Substitutions in a minibinder against Urinicoccus adenosylcobinamide kinase

The starting design is a helical, 72-residue minibinder: SRRVLVDSAFIIAIPIAQIDDPDEVRAIRREFDRQLEEHGDEGALDYLRERFRRGGLDEAEAVVDVVLARMR

Its target is adenosylcobinamide kinase from Urinicoccus: MITLITGGARSGKSSFAENLLEGKSDVTYIATSQVYDDEMKERVRQHKLRRPQEWNTWESPLKLRDCPYKTSYYLLDCLTLLTTNHTFDILKDGDHISPEMQEEIEKKIKAEIFALCQDVRKTSSHLIMVTNEVGYSIVPENHLSRVFRDIQGRINQYAAELADRAYIVICGQGVLIKG

Folding the sequences together gives this model.
């Protein structure tokens, strides 16, 4: 079973996703955030302490394939940061994403999502993917902002195509939009 | 360049944070630029990180962290 959970800033989408796994112990948490400094390490440690101690954590900013853990449940948090990481990885120190670069970013991210979804299907496990809605805001003034919004929107659509269920979280409440 | 990387933290984080009031965006940009001029790249990024943390904007805060990580 593959579930996509989307929502806006401060929607409660992460809590909603975690609550779907309440009482489950055989879980791998896939963290796409990057750890930079001691303040971040402490925040990551505190977040980990809030999750059940028996859950595995896989810190993987760019990859979703070849997860080192085999569990009944996977929580991917989140596609937004996965997209961010791939975008910066290709952009390096530039400020322009050509159509060819955009296509490459999307292809790489889609390949990672697909590989994880395939593994989940083959093992009859359950995957919950969390992402952000970025397409309902005012049109960004900046090229990079516009391209990022477009990439994230297309990645969210792709993830929703692979999912059996999709929710949008509004005011902490999940609304079923697929499945 | 390093300056472009620093600017992209602001540029990418704003849509994720869903800050769409133009006056608010301009105010954040002005303070970001002031911090950059007075305290350099890390000062500007620290301002954004703290701003988003206070607002409970976890994903926007995490974008700033990605940029900080790539500056090493």
């Amino acid at each position: 079973m593959i579930t996509l959970i989307t929502g806006g800033a401060r929607s409660g989408k992460s809590s909603f996703a975690e609550n779907l796994l309440e009482g489950k112990s055989d879980v791998t948490y896939i963290a796409t955030s990057q750890v930079y400094d001691d303040e971040m390490k402490e925040r990551v440690r505190q977040h980990k302490l809030r999750r059940p101690q028996e859950w595995n954590t896989w810190e993987s900013p760019l990859k979703l394939r070849d997860c080192p853990y085999k569990t009944s449940y996977y929580l991917l948090d989140c596609l937004t940061l996965l997209t961010t990481n791939h975008t910066f990885d290709i952009l390096k120190d530039g400020d322009h994403i050509s159509p060819e670069m955009q296509e490459e970013i999307e292809k790489k991210i889609k390949a990672e999502i697909f590989a994880l979804c395939q593994d989940v299907r083959k093992t009859s496990s359950h995957l919950i993917m969390v992402t952000n809605e970025v397409g309902y805001s005012i049109v960004p003034e900046n090229h990079l902002s516009r391209v990022f919004r477009d990439i994230q929107g297309r990645i969210n659509q792709y993830a929703a195509e692979l999912a059996d269920r999709a929710y949008i979280v509004i005011c902490g409440q999940g609304v079923l939009i697929k499945g | 360049s390093r300056r472009v990387l620093v600017d992209s933290a602001f540029i990418i984080a704003i849509p994720i944070a869903q800050i769409d009031d133009p006056d608010e965006v301009r105010a954040i940009r002005r303070e970001f630029d002031r911090q950059l001029e007075e305290h350099g790249d890390e000062g500007a990024l620290d301002y954004l990180r703290e701003r988003f943390r206070r607002g409970g904007l976890d994903e926007a805060e995490a974008v700033v962290d990605v940029v900080l990580a790539r500056m090493r």

Binder helices 1 and 4 meet over target Phe88 and extend across nearby Leu144, Phe148 and Tyr36, while helix 3 forms salt bridges with target Asp37 and Glu39. All structures and verdicts here come from computation, not from measurements of binding. Each candidate is compared with the parent sequence, the best design at that point.

1. Asp65Glu and Arg70Phe alter helix 4. Asp65 touches target Met40 and pairs with Arg43; Arg70 contacts target Asn85, Phe88 and Asp89. The modelled interface is essentially unchanged, and the parent stays. Glu65 keeps its partners and adds target Tyr36, while Phe70 retains only Phe88, suggesting that the salt bridge to Asp89 is dispensable or compensated.

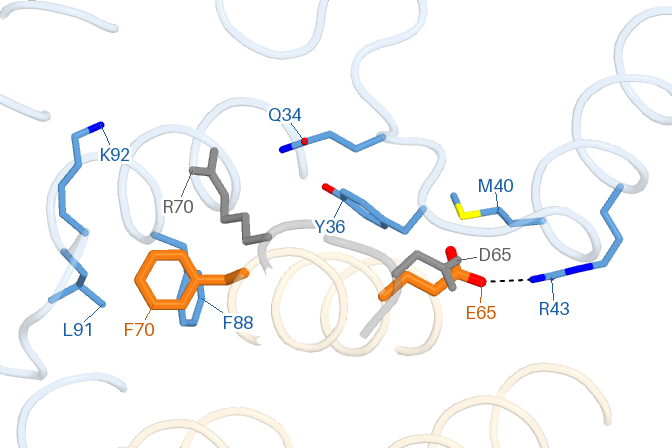
Arg70Phe and Asp65Glu near target Tyr36, Met40, Arg43 and Phe88, with old side chains gray, new ones orange and target residues blue. The close-ups each come from a single predicted structure, whose polar contacts are dashed; some don't hold up in repeat predictions, and the text doesn't count them.

2. Ile16Met changes a helix 1 residue resting on target Thr80 and Phe148, and Asp65His replaces the partner of target Met40 and Arg43. The modelled interface deteriorates, so both are dropped. The binder cannot be placed reliably, leaving no contacts to explain why.

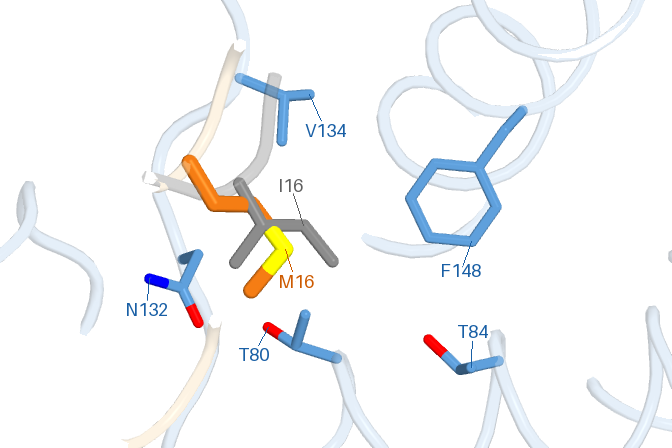
Ile16Met beside target Thr80, Thr84 and Phe148.

3. Pro15, in helix 1, grazes target Val134 and Ser145, and Ala69, in helix 4, touches target Tyr36. With Pro15Val and Ala69Leu, the candidate is expected to be a stronger binder and becomes the parent. Val15 meets target Ser145 and makes a backbone hydrogen bond to Ser137, while Leu69 spans target Gln34, Val35 and Tyr36. Removing a helical proline and enlarging alanine may both help, although Asp65 loses its salt bridge.

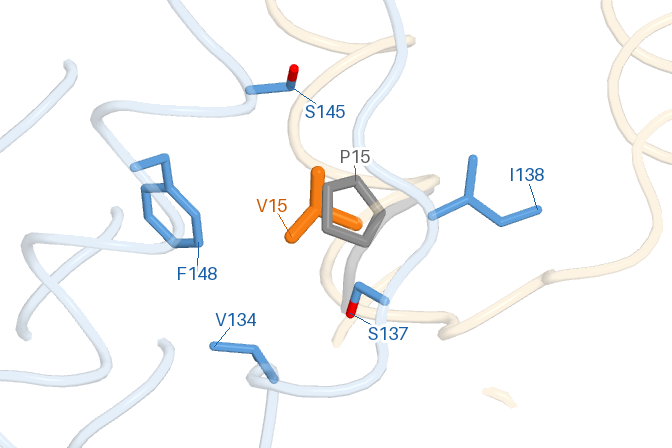
Pro15Val among target Val134, Ser137, Ser145 and Phe148.

4. Asp65Asn neutralizes a residue now lying against target Tyr36 and Met40, and Arg72Lys changes the C-terminal residue, also on Tyr36. The modelled interface improves, and both carry forward. Asn65 keeps the same neighbours, and Lys72 adds a hydrogen bond to the Tyr36 backbone. That bond, or the removal of an unpaired charge, could account for the gain.

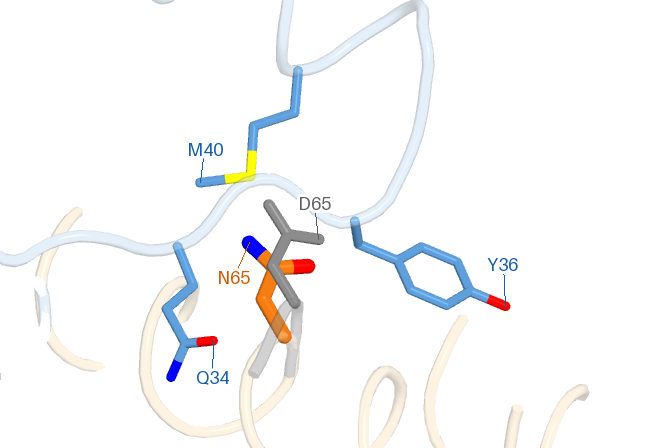
Asp65Asn near target Gln34, Tyr36 and Met40.

5. Phe10Leu changes a helix 1 residue that brushes target Val139. Arg53Phe replaces a helix 3 residue that pairs with target Glu39 but also lies against positively charged Arg43. This candidate is expected to be a much weaker binder and is discarded. Leu10 has no lasting contact, Phe53 keeps only Arg43, and binder Gln18 loses target Gly8 and Ala9. The lost polar contacts may contribute, but neither substitution is tested alone.

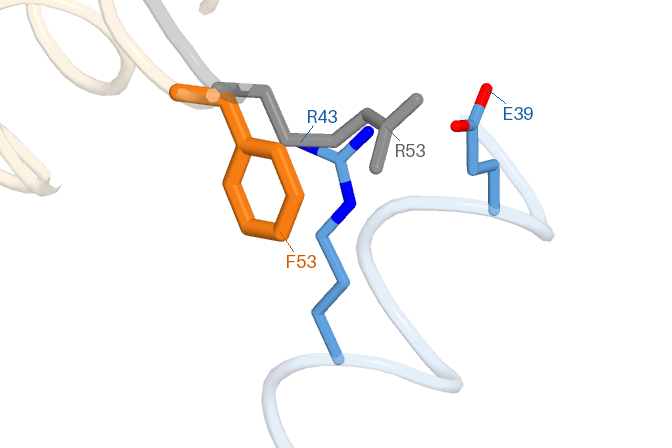
Arg53Phe beside target Glu39 and Arg43.

6. Ile16Phe enlarges the residue on target Thr80 and Phe148. Gln18Trp replaces a loop residue that touches target Gly8 and hydrogen bonds to the Ala9 backbone. The modelled interface deteriorates, and the parent is kept. Phe16 adds target Asn132 and Gln152, and Trp18 reaches target Glu133 through Gly135, but binder Ile12 loses Phe88 and Val63 loses Thr84. The rings may be prying neighbouring contacts apart.

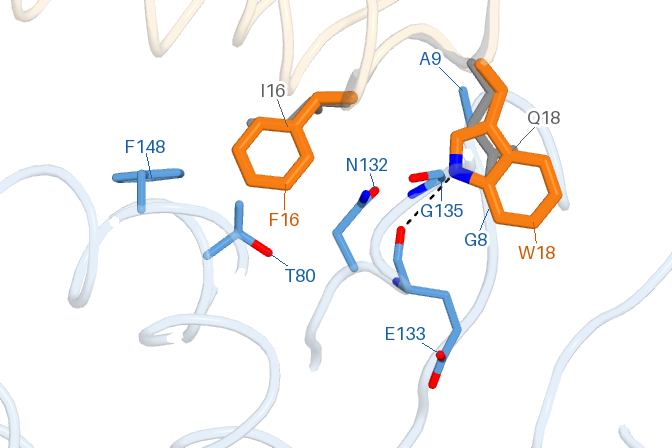
Gln18Trp and Ile16Phe near target Gly8, Ala9, Thr80, Glu133 and Phe148.

7. Ile12Gln changes a helix 1 residue set among target Phe88, Ser145 and Phe148, and Asp21Asn a loop residue at the edge of target Ile138. Weaker binding is predicted, so neither is retained. Both keep their neighbours, though binder Ile16 loses target Thr80. A polar amide probably suits the space between two aromatic rings less well than isoleucine.

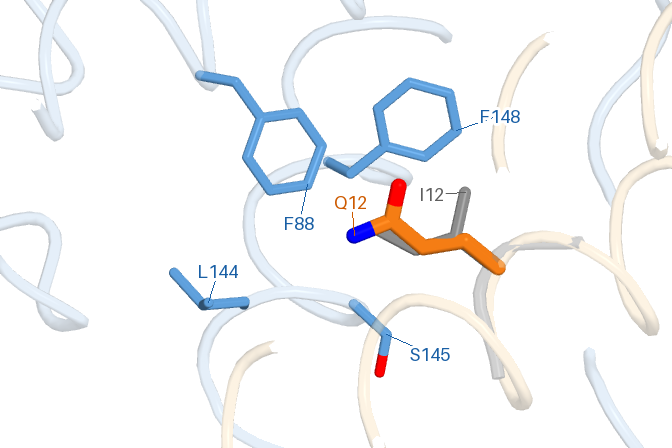
Ile12Gln among target Phe88, Leu144, Ser145 and Phe148.

8. Glu42, in helix 3, hydrogen bonds to target Tyr36, and Asn65 touches Tyr36 and Met40. Under Glu42Thr and Asn65Ile, the modelled interface deteriorates and the parent stands. Ile65 keeps both contacts, but Thr42 no longer engages the target, plausibly because it is too short to reach the tyrosine.

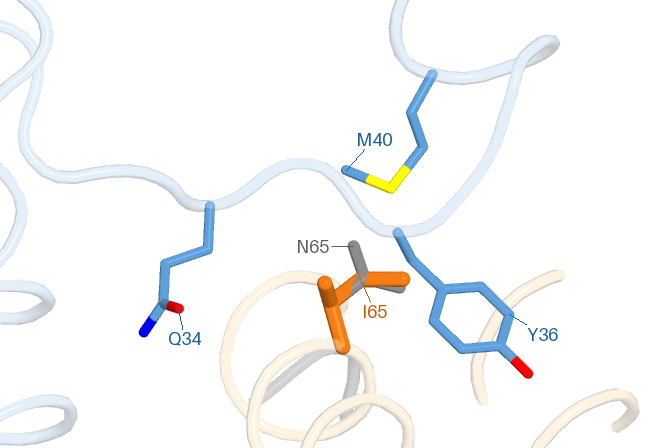
Asn65Ile near target Gln34, Tyr36 and Met40.

9. Val4Lys changes an early helix 1 residue that touches target Asp95. The candidate is expected to be a stronger binder and takes over as parent. Lys4 lies along target Gly94 and Asp95, and binder Ser1 and Ser8 gain hydrogen bonds to that loop's backbone. A positive charge probably suits this acidic loop, although Lys4 forms no salt bridge.

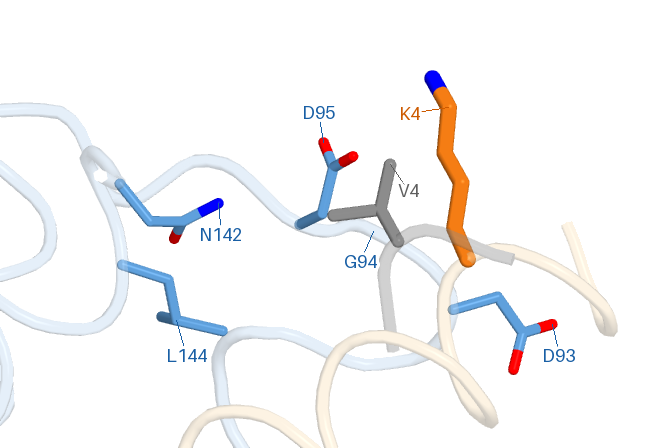
Val4Lys beside target Asp93, Gly94 and Asp95.

10. Asp7Asn, in helix 1, and Phe52Leu, in helix 3, change residues with no consistent target contact. The modelled interface improves, and both join the parent sequence. Neither new residue engages the target, but binder Arg2 now pairs with target Asp93 as Ser1 lets go. The effect seems indirect, and the contacts do not establish its cause.

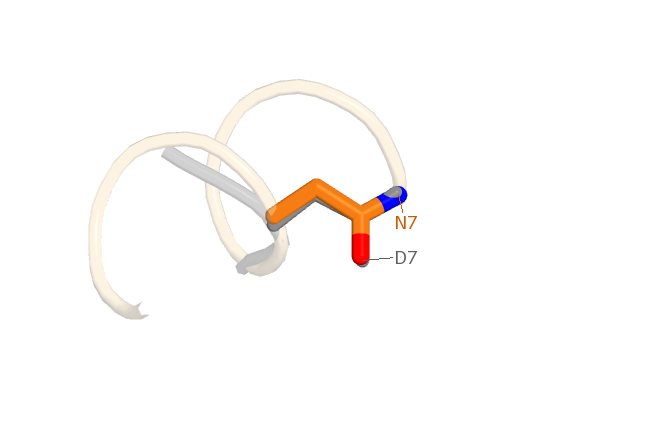
Asp7Asn, with no target residue close enough to be drawn.

11. Lys4Val and Leu69Ala restore the starting residues, replacing the lysine on target Gly94 and Asp95 and the leucine on target Gln34 through Tyr36. The reversion is expected to be a weaker binder and is set aside. Val4 keeps both contacts, but Ala69 only skims its patch, and the Arg2 salt bridge disappears. This fits a benefit from charge at position 4, bulk at 69, or both.

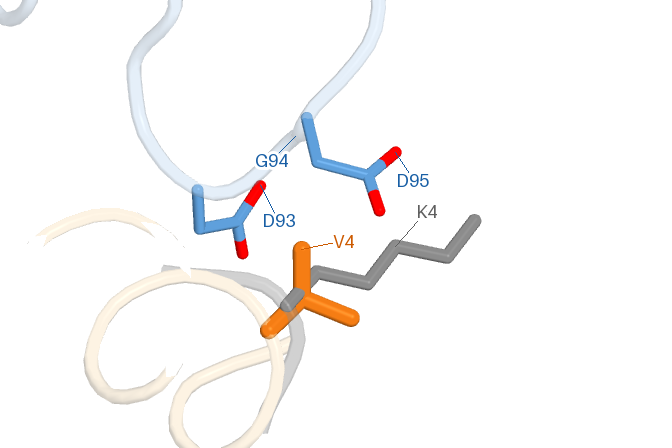
Lys4Val beside target Asp93, Gly94 and Asp95.

12. Ala9Val enlarges a helix 1 residue just reaching target Phe88, and Gly56Lys changes a loop residue at the fringe of target Arg10. The modelled interface deteriorates, leaving the parent in place. Val9 meets Phe88, but binder Ser8 loses it and Arg2 loses target Asp93. Valine may nudge the helix, or Lys56, still marginal, may be unwelcome near Arg10's positive charge.

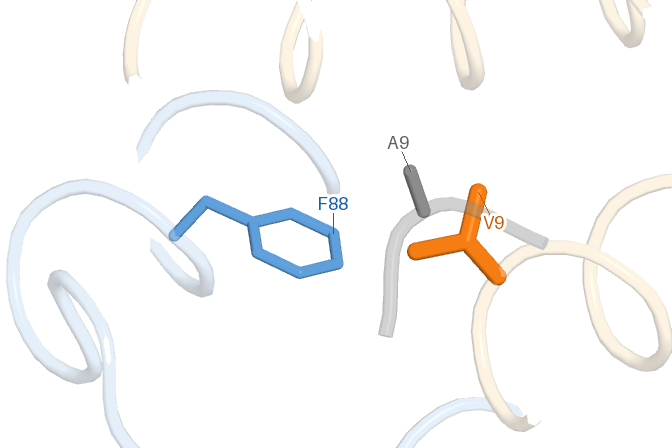
Ala9Val next to target Phe88.

13. Arg70Trp replaces a residue that now lies on target Phe88 and hydrogen bonds to its backbone. Predicted binding is far weaker, and Arg70 stays. Trp70 leaves Phe88 for target Lys92, and the Arg2 salt bridge is lost. Phenylalanine kept Phe88 and was tolerated in candidate 1, so the larger ring's poor fit is a likelier cause than the missing charge.

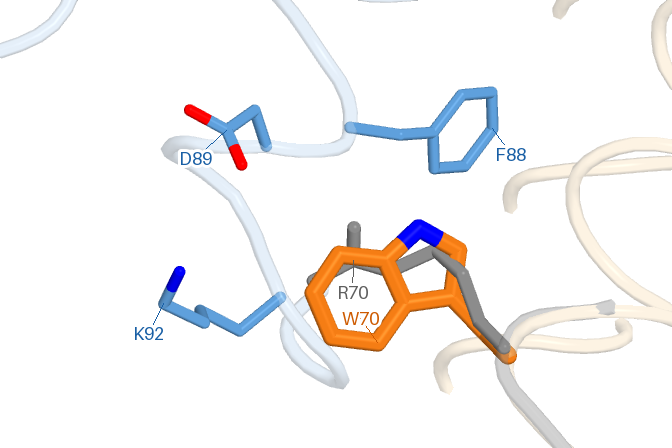
Arg70Trp near target Phe88, Asp89 and Lys92.

14. Leu5Phe enlarges a helix 1 residue touching target Phe88 and Asp93, while Glu42Val replaces the hydrogen-bond partner of target Tyr36. The modelled interface deteriorates, and neither is adopted. Phe5 adds target Lys92 and a backbone hydrogen bond to Asp93, but binder Ser8 and Val66 lose Phe88. Val42, like Thr42, loses Tyr36. Crowding and the missing bond are both plausible causes.

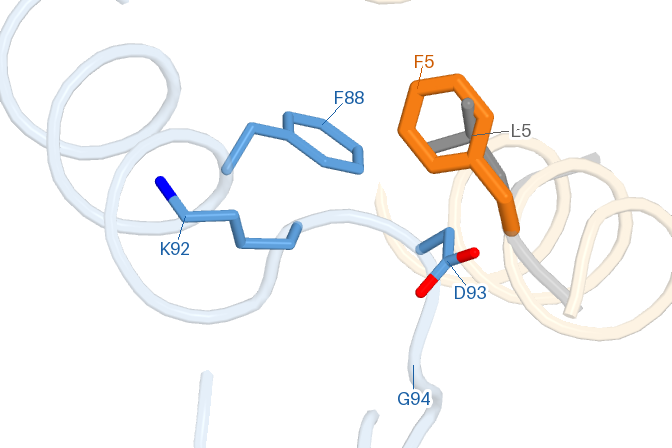
Leu5Phe beside target Phe88, Lys92 and Asp93.

15. Ser8Asp and Val66Ile change two residues on target Phe88, from helices 1 and 4 respectively; Ser8 also hydrogen bonds to the target Gly94 backbone. The candidate is expected to be a far weaker binder and is not kept. Asp8 adds target Leu144 but loses the hydrogen bond, and Ile66 trades Phe88 for target Thr84. A carboxylate amid hydrophobic side chains, near an acidic loop, is probably costly, though Ile66 may contribute.

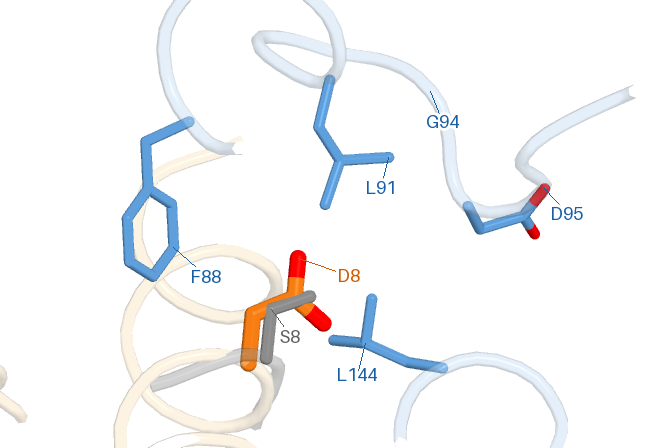
Ser8Asp among target Phe88, Gly94, Asp95 and Leu144.

The best design is candidate 10, whose confidently modelled interface is far better than the starting one. It carries Val4Lys, Asp7Asn, Pro15Val, Phe52Leu, Asp65Asn, Ala69Leu and Arg72Lys: SRRKLVNSAFIIAIVIAQIDDPDEVRAIRREFDRQLEEHGDEGALDYLRERLRRGGLDEAEAVVNVVLLRMK

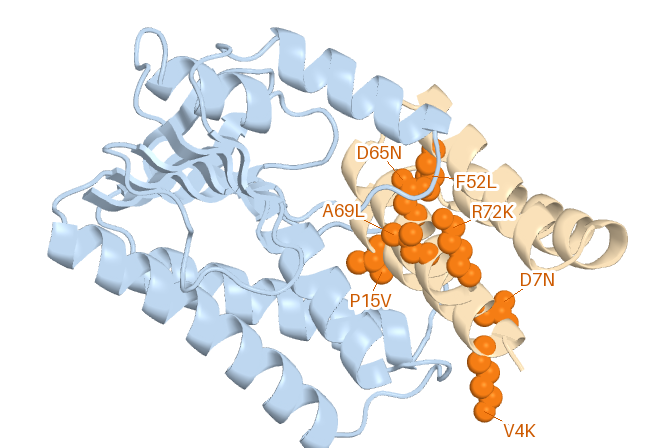
The final complex, with the target pale blue, the binder pale orange and side chains that differ from the start shown as orange spheres.

Against this target, the predictions favor an aliphatic core: binder Leu5, Ile12, Val63, Val66 and Val67 around target Phe88, with Val15 and Ile16 on target Phe148. Small, uncharged Ser8 and long, flexible Arg70 complete the surround of Phe88. Around target Tyr36, they favor Leu69, neutral Asn65 and hydrogen bonds from Glu42 and Lys72. Positive Arg2 and Lys4 suit the target's acidic Asp93 to Asp95 loop, while binder Gln18 hydrogen bonds to the target backbone and Arg49, Glu59 and Glu61 supply salt bridges.

The predictions disfavor tryptophan at binder position 70. More tentatively, since these substitutions came in pairs, they argue against aromatic rings at 5, 16, 18 and 53, an amide at 12, an acid at 8 and short side chains at 42. Extra contacts from a larger residue repeatedly bring no predicted benefit when its neighbours lose their hold on target Phe88.